Nanobody mutations against a Sel1 repeat protein

The target is a Sel1 repeat-containing protein from Prevotella ruminicola, possibly a single domain of it. The site is a largely helical surface with a few loop residues, mixing aromatic, aliphatic and polar side chains.

Target sequence: MPKERNKADGYREKAYEGDTKAMNNLGVCYERGTGVKVSLELAFEWYMKAAEQGDVYGCFNVGECYSRRWRCTCQGDKKDRGVNR

Starting nanobody: QVQLQESGGGLVQAGGSLRLSCAASGRTFSINAMGWFRQAPGTEREFVAAIIRSDGSTYYADSVKGRFTISIDKAKNTVYLQMNSLKPEDTAVYYCAALVREDPFSGNIYWGQGTQVTVSS

In silico complex, binder last:
Amino acid sequence: MPKERNKADGYREKAYEGDTKAMNNLGVCYERGTGVKVSLELAFEWYMKAAEQGDVYGCFNVGECYSRRWRCTCQGDKKDRGVNR
Amino acid sequence: QVQLQESGGGLVQAGGSLRLSCAASGRTFSINAMGWFRQAPGTEREFVAAIIRSDGSTYYADSVKGRFTISIDKAKNTVYLQMNSLKPEDTAVYYCAALVREDPFSGNIYWGQGTQVTVSS
């Protein structure tokens, strides 16, 4: 099915082909809302998929997700800019 | 642009302890995280531990939790791995790694040369 291609679409295609670098970049797209709606849950899932294959970037990205949970809400549609007390 | 130098490897008896160090130099202000990986002969490299530079949060492989502790001297950009209760299966070449991100998409991983840890029974 043809649709407008963006950065996330390219990463998704390669990620499904097993490219762990693309898995990590797709995670960044979900974390930042680049070409997709923000979803910290999907960002974490893609980072974990890369980590499970032994990918170094994935392992570090999973660690960053753990460190940032309190600063960033992990609810996909809710935007709290990470200003917490 | 980042150079990593490990030290502290060696031969130790099972149950013993060893402390690895990894000093980063070069463009160290760009480092987001540092960590340790290891590789034994005939196996794939495996994650051991990571520490996030910004807040000191740590993450460990299940096989080393409770025995290994990663720490960082942020001012020196030096990470340490304290390895206690060592087992023969911890025998491997240990590699320091640093993650550098200059943009929000994918960064570079820099590696040290590795240091051998051998645990004899």

Both chains are numbered sequentially, with no antibody numbering scheme. All structures and outcomes here come from computed predictions, not from measurements of affinity. Each variant mutates the nanobody and is compared with the baseline, the best design so far. The starting design cannot be placed on the target with confidence.

I52R in CDR2, together with A97M in CDR3, is predicted to weaken binding. Both side chains grow and one gains a charge, but with no reliable pose before or after, contacts cannot explain the result.

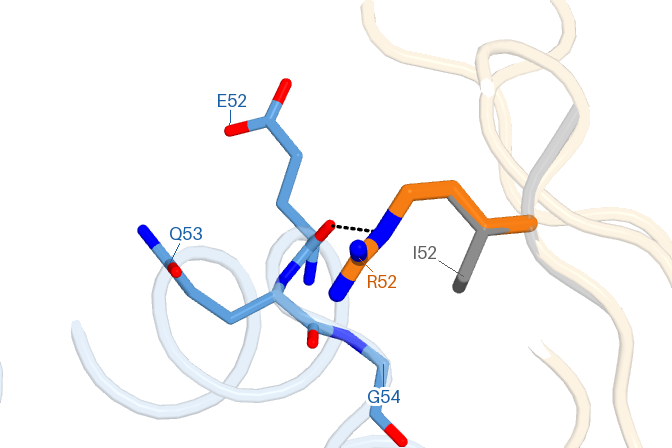
I52R near target E52, Q53 and G54, with the old binder laid onto the new pose, the old side chain in gray, the new in orange and target residues in blue. Throughout, dashed lines are the polar contacts of just the one model drawn; only those that persist from model to model count as bonds in the text.

F105L, in CDR3, is also predicted to weaken binding. An aromatic ring gives way to a smaller aliphatic group, and the pose remains too uncertain to say what that costs.

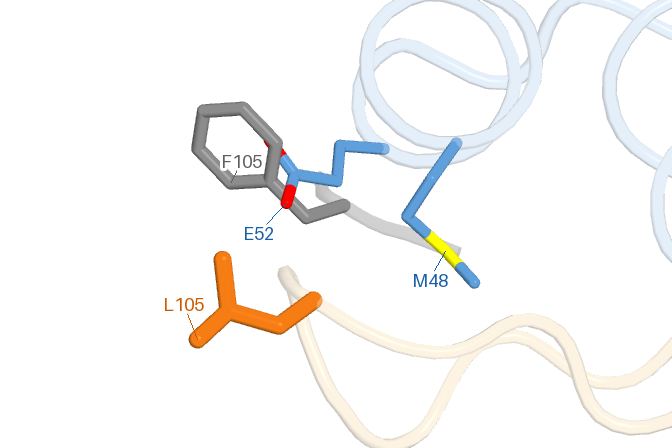
F105L near target M48 and E52, with the old binder laid onto the new pose.

L99P, also in CDR3, is predicted to strengthen binding and becomes the baseline. A credible pose now appears, with the proline against target Y57 and F60. Proline stacks well on aromatic rings and restricts the backbone, so it may both supply a contact and help shape the loop.

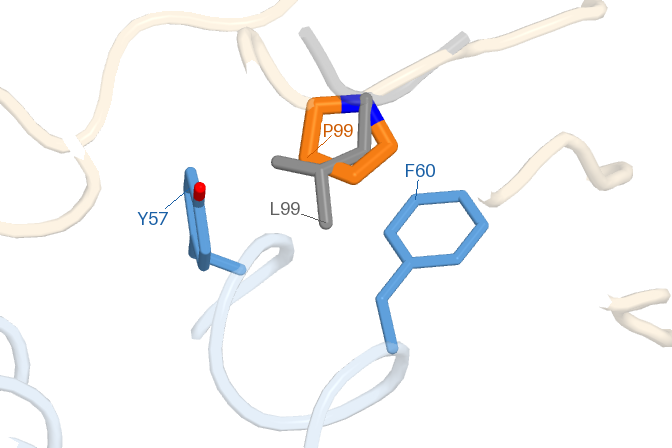
L99P with target Y57 and F60.

Combining A50P in CDR2 with F105W is predicted to strengthen binding greatly, and both are kept. Where the alanine met target F60, the proline reaches C59 too. The tryptophan covers the same target residues as the phenylalanine, K7, Y11, N25, V28 and C29, presumably more fully, though a backbone hydrogen bond to N25 goes. The pose also shifts: binder R45 and Y59 gain hydrogen bonds to the backbone of target G54 and C59, respectively. Neither mutation can take the credit alone.

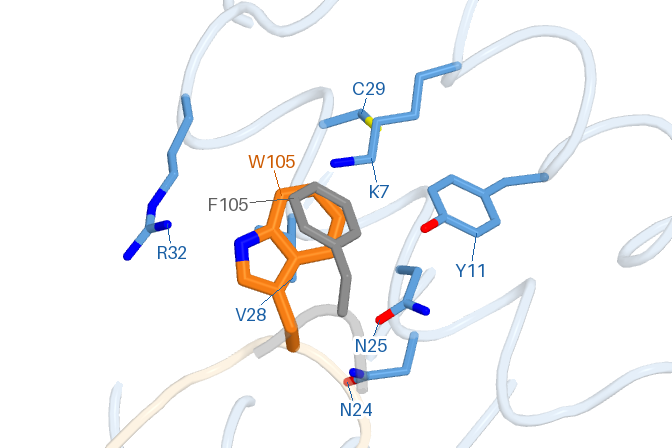
F105W with target K7, Y11, N24, N25, V28, C29 and R32.

Y59I in CDR2, with D103V and W105T in CDR3, is predicted to weaken binding sharply. Isoleucine still touches target V62 and Y66 but loses G63 and, lacking a hydroxyl, the hydrogen bond to C59. Threonine retains only target N25 from the tryptophan's broad patch. Position 103 just grazes target Y57 either way, so the lost aromatics are the likelier cause.

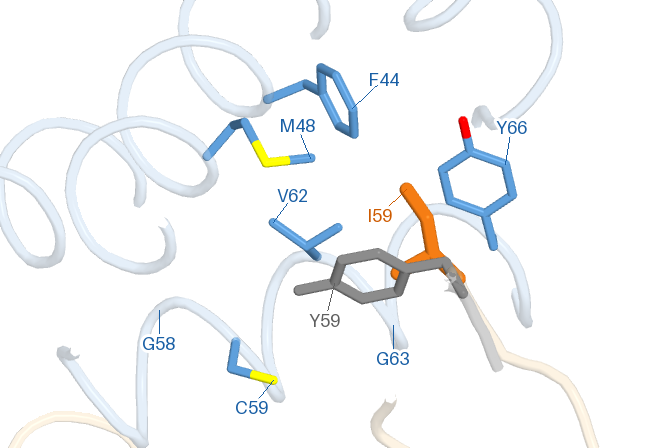
Y59I with target F44, M48, G58, C59, V62, G63 and Y66.

For A33V in CDR1 with D55G in CDR2, the prediction is again much weaker binding. Valine rests on target F60 as alanine did, while glycine gives up the aspartate's hydrogen bond to target S67. Binder framework residues F37, R45 and F47 lose contacts too, suggesting that the damage spreads beyond the mutated positions.

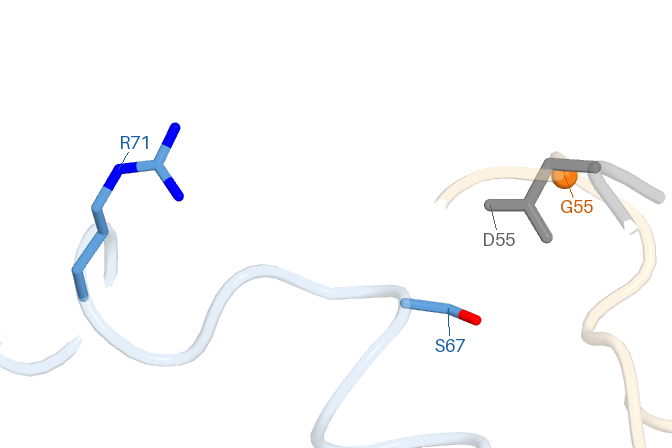
D55G with target S67 and R71.

G35S in CDR1 and A98V in CDR3 are together predicted to weaken binding. The serine makes fuller contact with target F60, while position 98 still only brushes it. Binder Y59, however, loses its hydrogen bond to target C59 and its contact with G63. The added bulk may nudge the nanobody out of register.

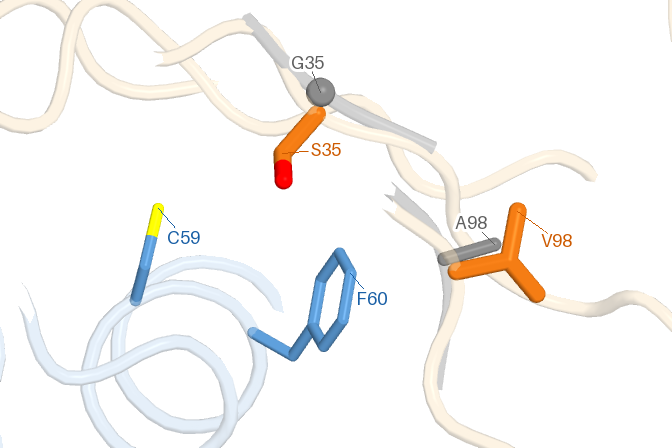
G35S and A98V with target C59 and F60.

The variant carrying M34S in CDR1, P50E and I109M in CDR3 is predicted to weaken binding severely. No reliable pose survives. P50 had rested on target C59 and F60, a nonpolar spot ill suited to a carboxylate, and I109 on target V56 and Y57. M34 hardly met the target, but this position usually supports the nanobody's core. Any of these could contribute.

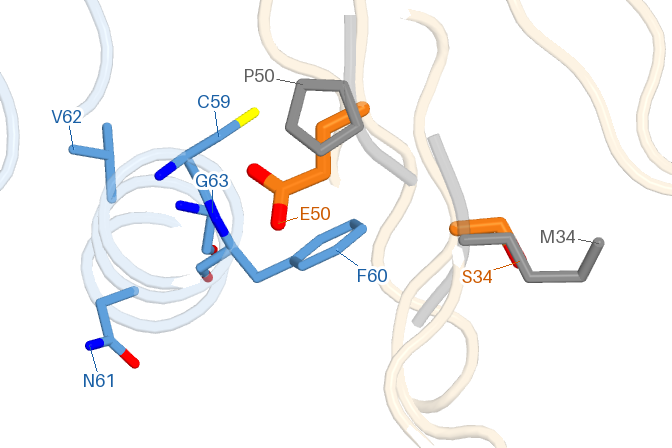
P50E and M34S near target C59, F60, N61, V62 and G63, with the variant laid onto the earlier design's pose.

R101S alone, in CDR3, is predicted to weaken binding greatly. The arginine's backbone hydrogen-bonded to target Y57, whereas the serine holds no steady contact. Binder P104 and S106 also lose hydrogen bonds, to target N61 and K21 respectively. Since the lost bond at 101 came from the main chain, the effect probably runs through loop conformation in this particular background.

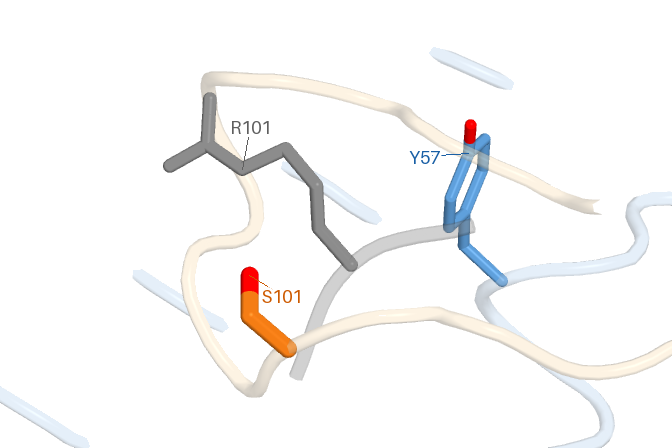
R101S with target Y57.

A33T is predicted to leave binding about the same and is not kept. Threonine sits on target F60 as alanine did. Binder P50 loses that ring and V100 its backbone bond to target Y57, so not every lost contact carries a clear cost.

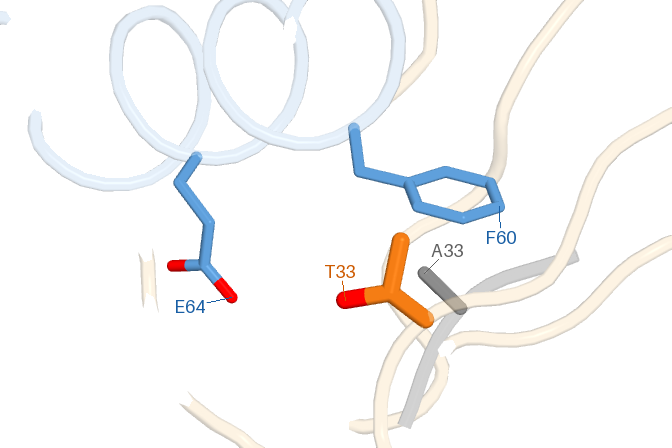
A33T with target F60 and E64.

With A97Y, V100L and S106E, all in CDR3, predicted binding weakens dramatically. The pose can no longer be trusted. S106 had hydrogen-bonded to target N24, N25 and the backbone of K21, a close network that a longer glutamate is unlikely to reproduce. Tyrosine may also crowd the spot where A97 skimmed target V56 and F60, and V100 had a backbone bond to target Y57 at stake.

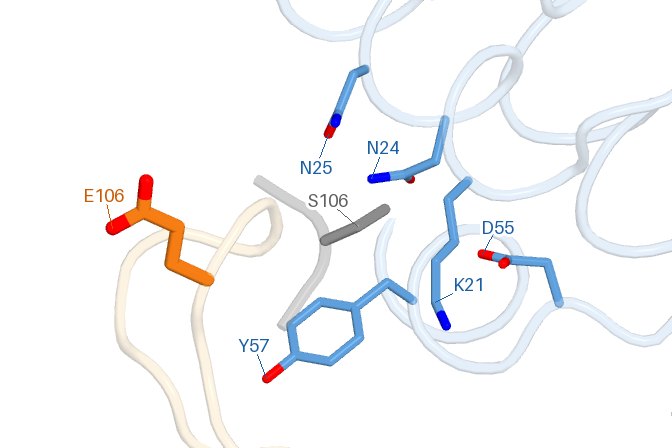
S106E near target K21, N24, N25, D55 and Y57, with the variant laid onto the earlier design's pose.

P99I paired with P104Y in CDR3 is predicted to weaken binding. Isoleucine keeps the contacts with target Y57 and F60. P104, though, lay against target V28 and R32 and made backbone hydrogen bonds to N24 and N61, while the tyrosine merely grazes V28 and N61. New contacts form elsewhere in the loop, but apparently do not make up for removing the prolines.

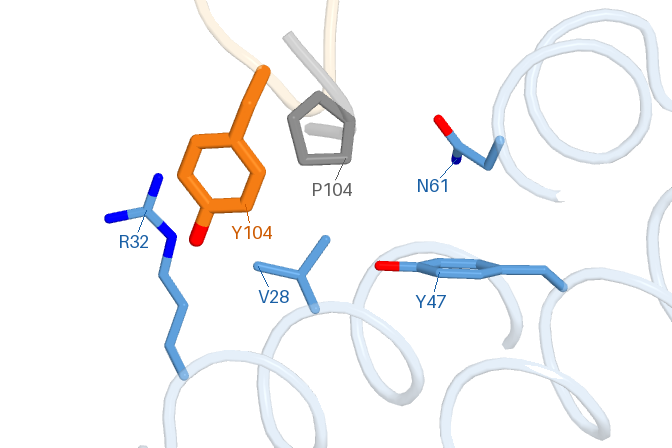
P104Y with target V28, R32, Y47 and N61.

Y59R with A98S is predicted to weaken binding by a wide margin. Arginine keeps only target Y66, losing V62, G63 and the bond to C59, while position 98 remains marginal. Binder R101 gains a salt bridge to target E64, yet the result resembles the variant containing Y59I, suggesting that the tyrosine's ring and hydroxyl are hard to replace.

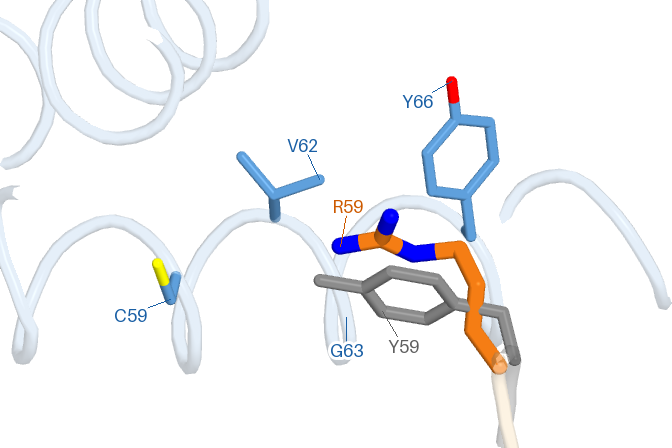
Y59R with target C59, V62, G63 and Y66, with the old binder laid onto the new pose.

A33G, R101S and N108D in CDR3 are jointly predicted to strengthen binding, and all enter the baseline. Glycine largely withdraws from target F60, and positions 101 and 108 both keep backbone bonds to target Y57. Binder D103 gains a salt bridge to target R32, while binder P99 reaches target V56 and binder Y59 settles against target C59. R101S fared badly alone, so its companions seem to change how the loop accommodates it, though their separate roles are unresolved.

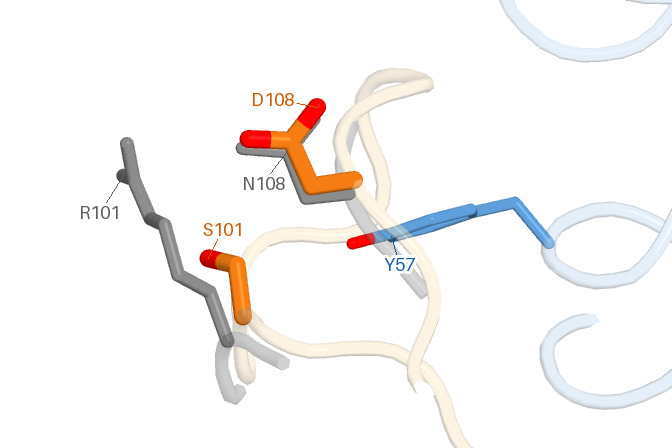
N108D and R101S with target Y57.

The combination of P99Y, W105M and I109Y is predicted to weaken binding heavily. Tyrosine at 99 loses target V56, methionine loses target K7 and C29, and tyrosine at 109 keeps the isoleucine's partners. Binder V100 and S101 no longer hydrogen-bond to target Y57, nor S106 to target K21. A distorted loop and thinner coverage at 105 probably both matter.

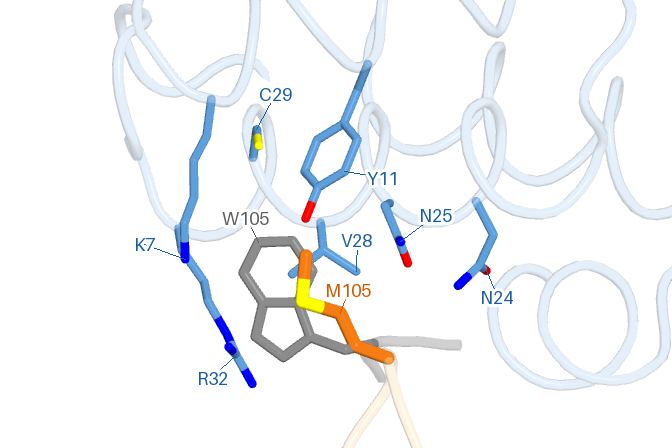
W105M with target K7, Y11, N24, N25, V28, C29 and R32.

S101V is predicted to weaken binding. Valine keeps the backbone bond to target Y57 and adds packing against it, while binder N32 gains a hydrogen bond to target E64 and binder I52 loses target S67. These contacts do not clearly explain the decline.

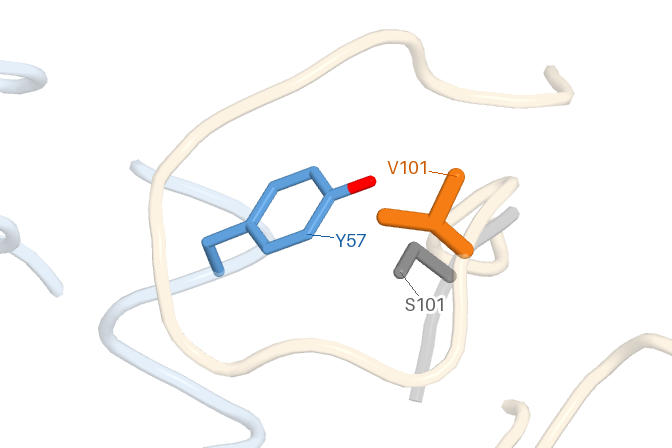
S101V with target Y57.

The best design overall therefore carries A33G, A50P, L99P, R101S, F105W and N108D. It has a confidently modelled interface and is predicted to bind far more strongly than the start.

Final nanobody: QVQLQESGGGLVQAGGSLRLSCAASGRTFSINGMGWFRQAPGTEREFVAPIIRSDGSTYYADSVKGRFTISIDKAKNTVYLQMNSLKPEDTAVYYCAAPVSEDPWSGDIYWGQGTQVTVSS

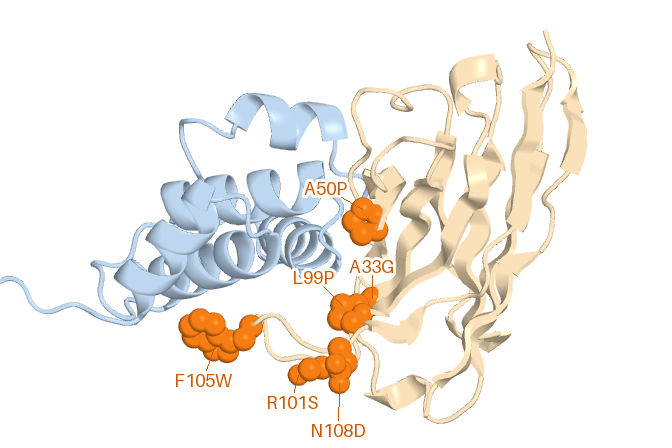
The final complex, with the target in pale blue, the binder in pale orange and side chains that differ from the start as orange spheres.

For this target, the predictions favor compact nonpolar packing around its V56, Y57, C59 and F60, supplied by binder P50, P99 and I109 with help from framework F37, F47 and W111. They favor large aromatics on either side: tryptophan at binder 105 across target K7, Y11, N25, V28 and C29, and tyrosine at binder 59 along target V62, G63 and Y66, hydrogen-bonded to the C59 backbone.

The preferred polar contacts pair binder S106 with target K21, N24 and N25, binder D55 with target S67, and binder D103 with target R32. CDR3 does best with proline at 104 and a shape that presents the backbone of 100, 101 and 108 to target Y57. The side chain at 101 depends on context, with serine favored only alongside G33 and D108. The changes to avoid, mostly inferred from combined mutations, are replacing either large aromatic, removing the prolines, putting a charge at 50 or 106, and adding bulk at 35, 97 or 98 beside target F60.